Designing a minibinder against ACR098Cp

Our target is ACR098Cp from Eremothecium: MQSPTVERVVRLKIQQAVIPSIPPIDGLPMRRWSMDICLVGPQGEEVPARIFESCTYFLHPTFEHPKRRFTVPPFRLDEQGWGEFDFKIVAKFIQNGGRATINHELSFSESAVAVDFTIMVPYHIDELRKVLLESGPVPDYSIEDRDDHPVRQKIPQMATAIAAANEEIVGEVVKTIVAYPGVSDALLKRRHRTEEFVIQLGQLPSSVLEILFNILQGQY

The binder starts as: SSNRKWFFPIPQRGRLFYLEVQEIIDPDEDGNLGLPSYFIKLTALDEEDFYAARAEYEEEVARQ

Here is the predicted structure of the unmutated complex.
């Protein structure tokens, strides 16, 4: 089920240092390193990432147990290793609200680094919404934007109908979508010769989805 | 979903658009498929590029 979302900034904090008492392996020094996960509020303040029920790190396959799951902020991972590698973090929202995925490369170029990632968080879920307020503003929630709103159940049917529709109907669909303020503002600011805009149907308000459904009547 | 492109010559905000519909299903950490997400990808073009892209697409479809 697709739902309206709000942006949040996730901060991944990484610290590392050479372990001088451990001999190098193949000429590479052994390092201890750690990772913490938090949110960044609108004033740049760090906020505990209580919107996540868990964060799972997927480490390099050479680790004995490369899948590491943590359930308490800041979801701290402590490890040792000589190599830099790509890894993934899957962060599950509370109340079965979905997940966010973060990809990053562990680098030893700095002793301490903070890296910020933008994620989209559903805000229609009562407890998740309450916790979201700790890290920034949340748009007003209305009954029309609930996961079980009848028109939202039609999104797969609408997507199929758009893909099969004639040029006149597709034109009306596009006019409706580009009139939506988030898209309209982006179009006004961009001057590139070719621009791509990716719009998740679930992120549109139910009122807009109802307009689209009516435009597509007869395509089902 | 469909890989079909829809070109419509009605300008919006001074741009011409073509549209694609995408269905994306992301596996979870255990490899299980979740519910699909549906995306509309709009490509905004200046008039010259729009008609060139439409002509190219129509030739591609005709070869199929």
């Amino acid at each position: 089920m697709q739902s309206p979302t709000v942006e949040r900034v996730v901060r991944l904090k990484i610290q590392q240092a050479v372990i001088p008492s451990i001999p190098p392996i193949d000429g590479l020094p052994m390092r201890r390193w750690s990772m913490d996960i938090c949110l960044v509020g609108p004033q740049g303040e760090e906020v505990p990432a209580r919107i996540f029920e868990s964060c799972t790190y997927f480490l390099h396959p050479t680790f004995e147990h490369p899948k590491r799951r943590f359930t308490v902020p800041p979801f701290r991972l402590d490890e040792q290793g000589w190599g830099e590698f790509d890894f993934k973090i899957v962060a599950k929202f509370i109340q079965n609200g979905g997940r966010a995925t973060i990809n990053h490369e562990l680098s030893f170029s700095e002793s301490a680094v903070a890296v910020d990632f933008t994620i989209m968080v559903p805000y229609h879920i009562d407890e998740l919404r309450k916790v979201l307020l700790e890290s920034g503003p949340v748009p007003d929630y209305s009954i029309e934007d609930r996961d079980d709103h009848p028109v939202r159940q039609k999104i797969p049917q609408m997507a199929t109908a758009i893909a099969a529709a004639n040029e006149e109907i597709v034109g009306e669909v596009v006019k409706t979508i580009v009139a939506y303020p988030g898209v309209s503002d982006a179009l006004l600011k961009r001057r590139h010769r070719t621009e791509e805009f990716v719009i998740q149907l679930g992120q549109l308000p139910s009122s807009v989805l109802e307009i689209l459904f009516n435009i597509l009547q007869g395509q089902y | 979903s469909s890989n079909r492109k829809w070109f419509f010559p009605i300008p919006q905000r001074g741009r011409l658009f073509y549209l694609e519909v995408q269905e994306i299903i992301d596996p979870d950490e255990d490899g299980n498929l979740g519910l699909p997400s549906y995306f509309i990808k709009l490509t905004a073009l200046d008039e010259e590029d729009f008609y060139a892209a439409r002509a190219e697409y129509e030739e591609e479809v005709a070869r199929q």

Every structure and binding outcome we discuss is a computational prediction, not a measurement.

We begin with Leu42Ser. On the binder's third strand, Leu42 rests against target Val174 and Ile199 and shares a backbone hydrogen bond with target Phe197. The substitution leaves us a weaker predicted binder, with no reliable placement. Serine is probably too small and polar to cover those hydrophobic side chains.

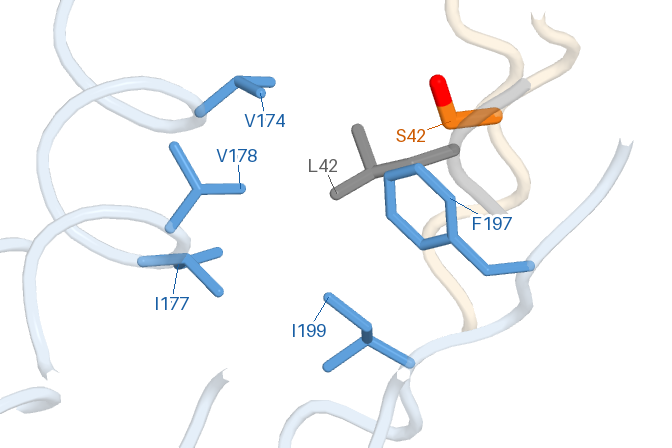
Leu42Ser near target Val174, Phe197 and Ile199, with the old side chain gray, the new one orange and target residues blue. Here and below, any dashes link polar atoms that lie close in one sampled model; a bond that most other predictions lack is treated as absent in the text.

Next comes Ile10Gln + Leu42His + Ala44His. Besides changing Leu42, this replaces a loop residue touching target Lys175 and a strand residue backbone-bonded to target Glu195. Given these substitutions, we would expect diminished binding. No dependable pose emerges; losing the leucine may be explanation enough.

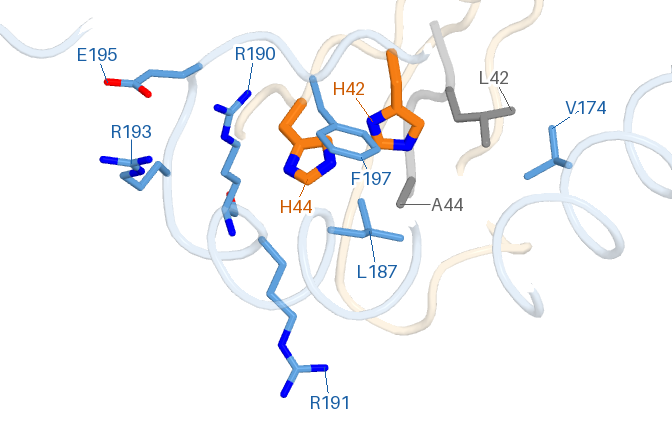
Leu42His and Ala44His, with target Val174, Glu195 and Phe197.

In Arg4Met + Ile10Leu + Ile40Leu, the old arginine grazes target Ala163 through Ala165, Ile10 meets target Lys175, and Ile40 pairs with target Ile199 while touching Leu201. Together they have little effect on predicted binding, so the parent sequence, our best so far, stays. The pose is too uncertain to interpret.

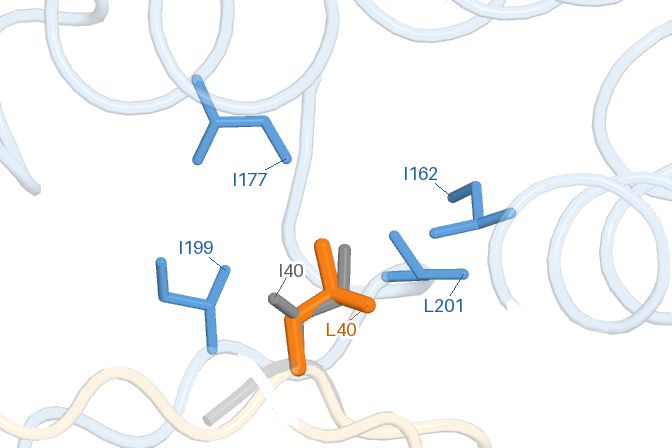
Ile40Leu, with target Ile199 and Leu201.

Arg4Gly + Ile40Val + Leu42Tyr revisits that first-strand arginine and the side chains facing target Leu201, Val174 and Ile199. It leaves a binder modelled as weaker, without a trustworthy pose. Tyrosine may be too bulky here, though the other substitutions could contribute.

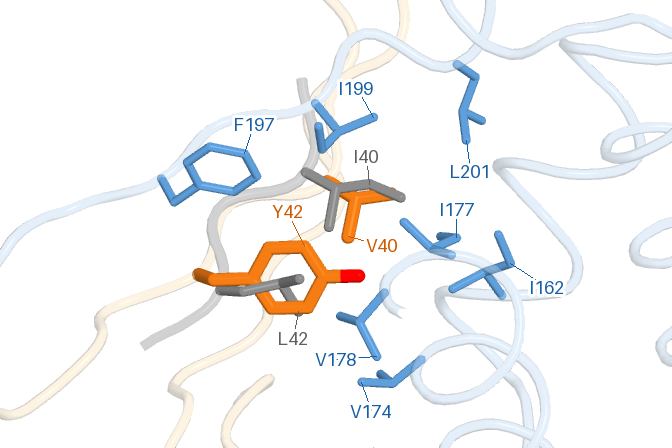
Leu42Tyr and Ile40Val, with target Val174, Ile199 and Leu201.

Now consider Arg4Tyr + Glu29Val, where the loop glutamate lies against target Phe58 and Lys67. We would expect essentially unaltered binding. Tyr4 meets target Ala163, while Val29 touches target Thr56 and Val90. These new contacts apparently offer no net advantage.

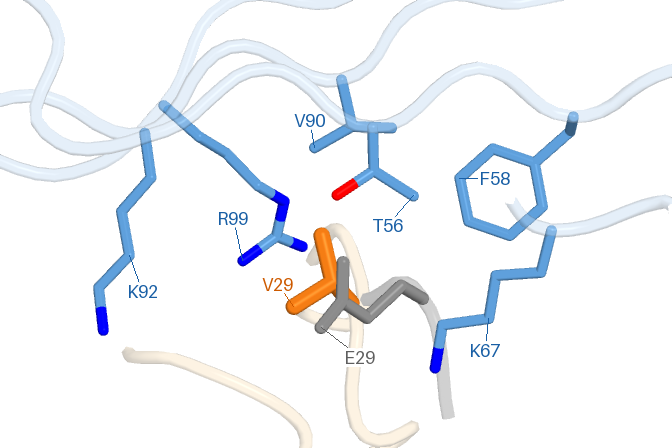
Glu29Val, with target Thr56, Phe58, Lys67 and Val90.

Arg4Glu + Glu29Asp + Ala44Met changes the same two positions and the alanine paired with target Glu195. It has no appreciable effect on computed binding. Asp29 forms salt bridges with target Arg69 and Lys92, and Met44 reaches target Leu187 and Arg190, so attractive-looking contacts need not signal progress.

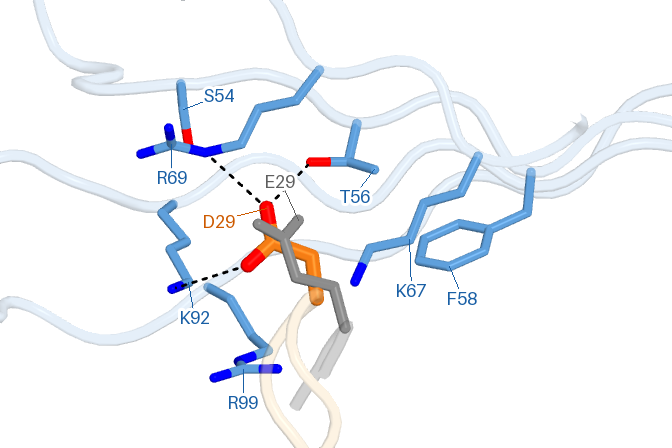
Glu29Asp, with target Arg69 and Lys92.

Still working from the start, we try Gln12Val + Leu19Met. Loop residue Gln12 touches target Val178, and Leu19, on the second strand, touches Val170 and Val174 of the same target helix. The pair gives a stronger predicted binder and becomes the parent sequence. Those contacts persist, and Met19 also reaches target Ile162. Flexible methionine and nonpolar valine plausibly suit this greasy surface, but we cannot divide the credit.

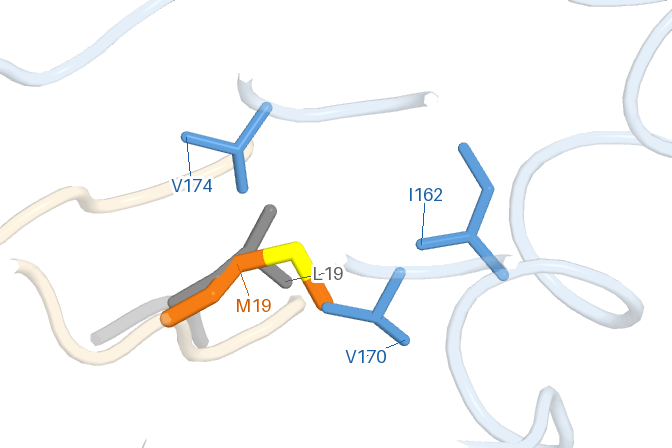
Leu19Met, with target Ile162, Val170 and Val174.

Take Arg15Glu + Ala44Gln + Arg54Lys. Target Glu195 holds the binder's Arg15 by a salt bridge and its Ala44 through the backbone; helical Arg54 has no lasting partner. Expected binding is about the same. Both links disappear, but Gln44 hydrogen-bonds to target Arg190, perhaps compensating.

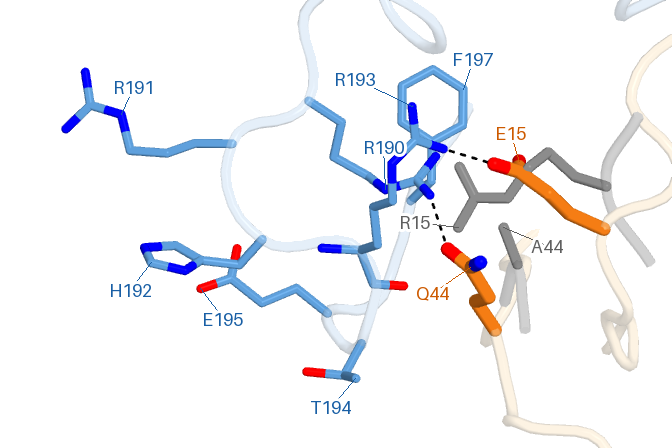
Ala44Gln and Arg15Glu, with target Arg190, Arg193 and Glu195.

Lys5Arg + Ala44Val changes that alanine again, along with a first-strand lysine lacking stable target contacts. This makes little difference to predicted binding. Val44 keeps the bond to target Glu195, which makes sense for an interaction between backbones.

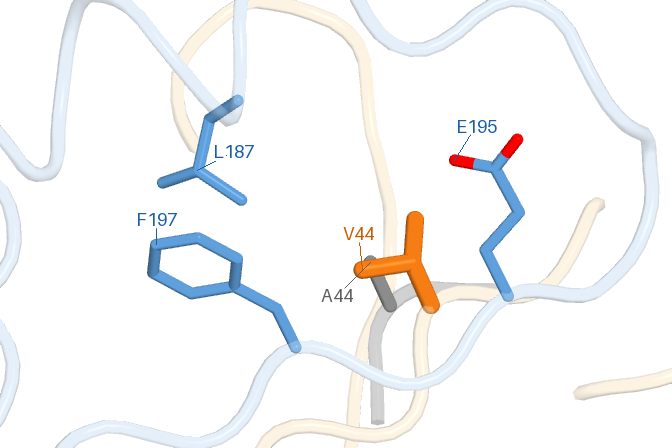
Ala44Val, with target Glu195 and Phe197.

What about Phe39Gly + Asp49Arg? Phe39 lies over target Val198 and Gln200, and Asp49, in the binder's helix, forms a salt bridge with target Arg193. We would expect much the same binding. Glycine makes only glancing contact and Arg49 faces a like charge, but the binder's Ile24 now covers target Val198 and Gln200, possibly standing in for the ring.

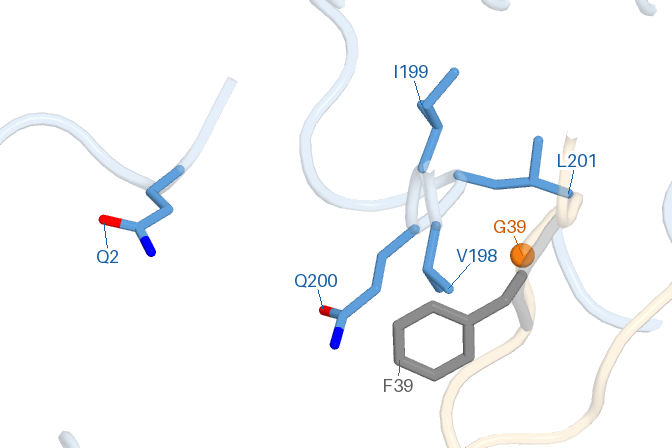
Phe39Gly, with target Val198 and Gln200.

Asp28Met replaces a loop residue that just brushes target Arg99. It leaves an equally good binder, as far as predictions tell. Methionine finds no regular partner, suggesting little was at stake.

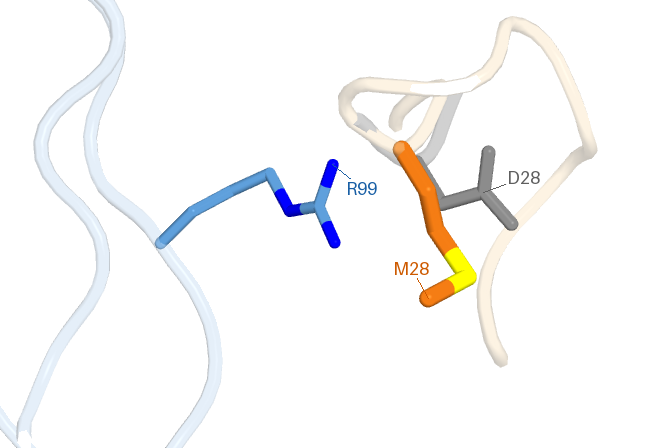
Asp28Met, with target Arg99.

Met19Gln + Leu42Phe alters two side chains that converge on target Val174. Here we would expect diminished binding, and the binder cannot be placed reliably. Glutamine brings a polar amide to a hydrophobic patch and phenylalanine may crowd it; either could be responsible.

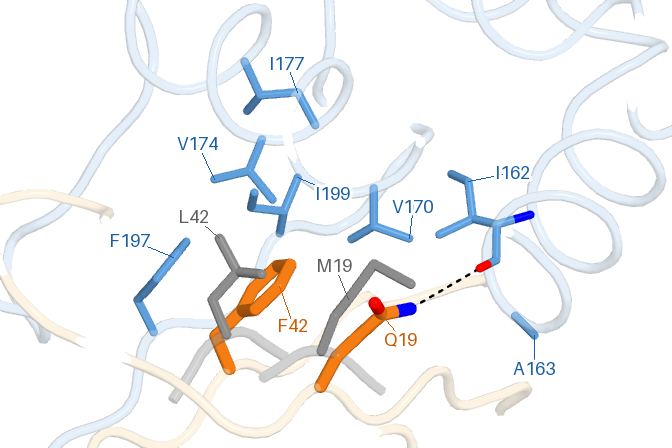
Leu42Phe and Met19Gln, with target Val170, Val174 and Ile199.

In Leu33Pro + Ile40Pro + Ala44Val, loop residue Leu33 has no persistent contact, Ile40 touches target Ile177 and Leu201, and Ala44 pairs with target Glu195. The combination improves predicted binding and is carried forward. Pro40 lies against target Ile199 and retains a backbone bond to it, which proline can only accept. Val44 adds contacts with target Arg190 and Phe197. That valine made little difference earlier, so the prolines may matter, perhaps by stiffening the chain, but neither is tested alone.

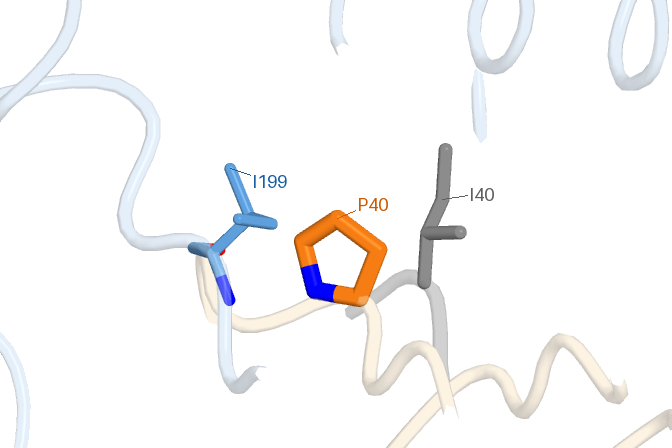
Ile40Pro beside target Ile199, with the old binder laid onto the new pose.

Next is Glu23Gln + Leu45Ala. The second-strand glutamate skims target Ala163, and the third-strand leucine touches target Thr194. This leaves a stronger modelled binder, our new parent sequence. Neither new residue holds a consistent contact, and the binder shifts on the target. The gain may come from that repositioning; local contacts do not explain it.

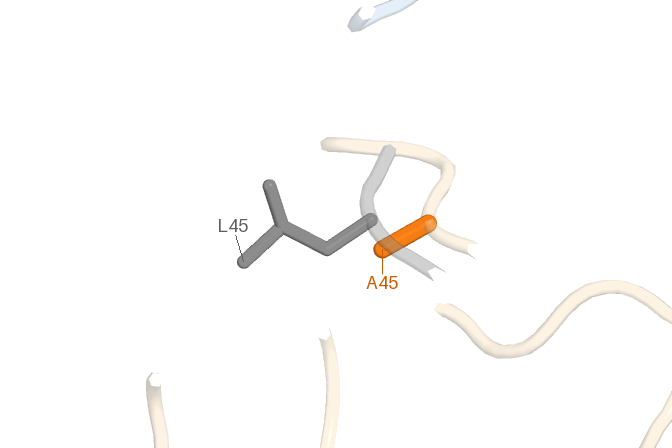
Leu45Ala, with the old binder overlaid on the new pose and no target residue near enough to draw.

Now try Gly14Asn + Pro40Met. Loop residue Gly14 has no settled partner, while Pro40 now nestles against target Ala159, Ile162 and Leu201. We would expect greatly diminished binding, and no credible pose appears. Methionine may not fit where compact proline sits, or the loop may need glycine's backbone freedom.

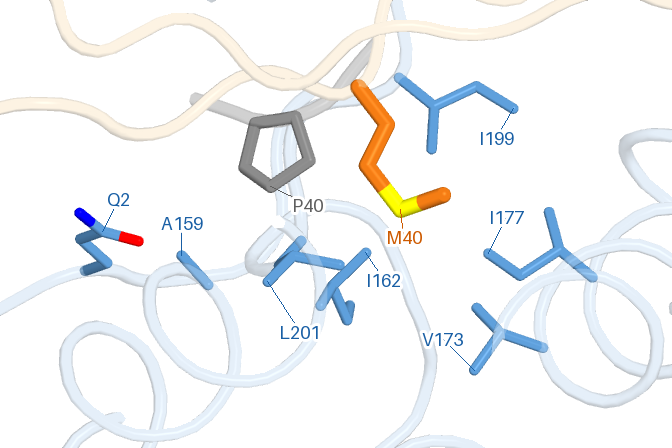
Pro40Met, with target Ala159, Ile162 and Leu201.

Thr43Val changes a third-strand residue lying against target Glu196. On its own, it improves predicted binding and joins the parent sequence. Valine keeps the same partner, so the contacts offer little explanation. Exchanging a hydroxyl for a methyl preserves the branched shape that strands favor, and may make the side chain cheaper to bury.

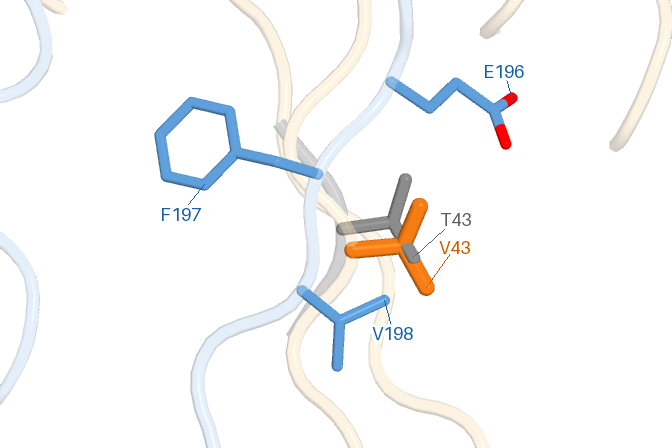
Thr43Val, with target Glu196, Phe197 and Val198.

Met19Leu + Pro36Lys restores the original residue facing target Val170 and Val174, and replaces a loop proline without stable target contacts. The result is a weaker predicted binder. Leu19 touches only target Val170, and Lys36 finds no partner. Methionine's reach probably helps, although losing the proline could also cost something.

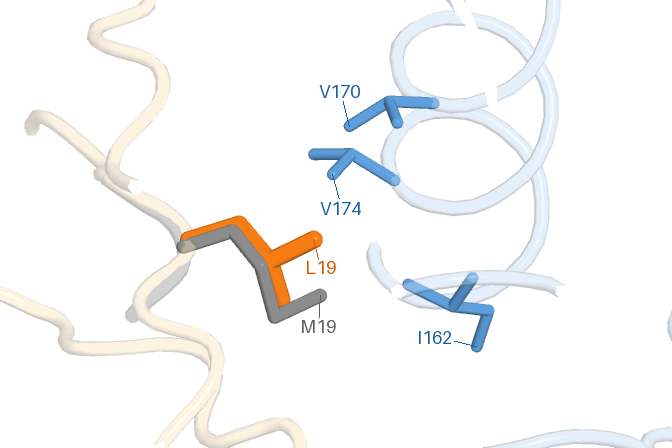
Met19Leu near target Ile162, Val170 and Val174, with the old binder overlaid on the new pose.

Consider Tyr38His + Leu42Thr. On the third strand, Tyr38 covers target Ala159, Thr160 and Ala163, while Leu42 touches target Val174, Ile177 and Ile199. Given this pair, we would expect sharply diminished binding. The binder shifts, with His38 hydrogen-bonding to target Gln200 and Thr42 pairing with target Phe197. Both positions lose their hold on the target's helices, plausibly because smaller, polar side chains cover them poorly.

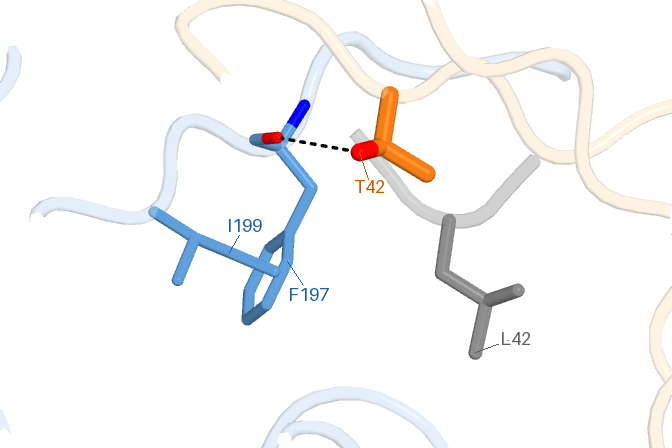
Leu42Thr near target Phe197 and Ile199, with the old binder overlaid on the new pose.

Our best design therefore carries Gln12Val + Leu19Met + Glu23Gln + Leu33Pro + Ile40Pro + Thr43Val + Ala44Val + Leu45Ala. It is predicted to bind far better than the start, with a confidently modelled interface.

Its sequence is: SSNRKWFFPIPVRGRLFYMEVQQIIDPDEDGNPGLPSYFPKLVVADEEDFYAARAEYEEEVARQ

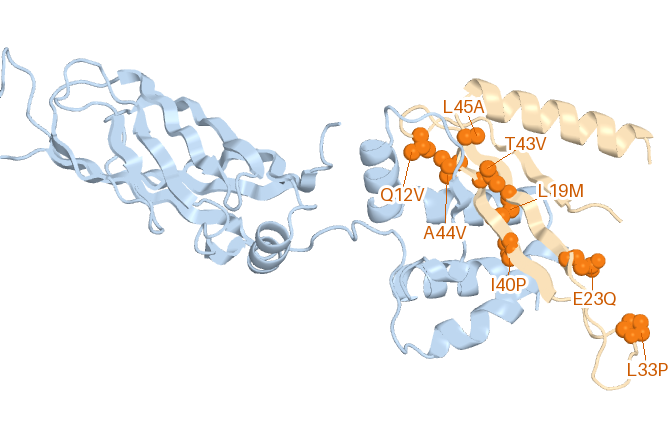
The whole final complex, with the target pale blue, the binder pale orange and side chains that differ from the start as orange spheres.

So what does this target want? The predictions favor a binder strand that pairs, through positions 42 and 44, with the backbone of target Ile199 and Phe197, while hydrophobic side chains cover the neighboring helices. Leucine at binder position 42 has the best support: every design replacing it fares worse, though only serine is tested alone. Around it, the binder's Trp6, Phe8, Val12, Phe17 and flexible Met19 cover the stripe of target Val170, Val174 and Val178.

Along the binder's pairing strand, the predictions favor valine at 43 and, on the evidence of combined substitutions, aromatic tyrosine at 38, compact proline at 40 and valine at 44. They argue against polar or aromatic residues at 42, and suggest caution in replacing Met19, Tyr38, Pro40 or Gly14. New salt bridges from an outlying loop bring no predicted gain; what seems to count is a close nonpolar fit beside the paired strands.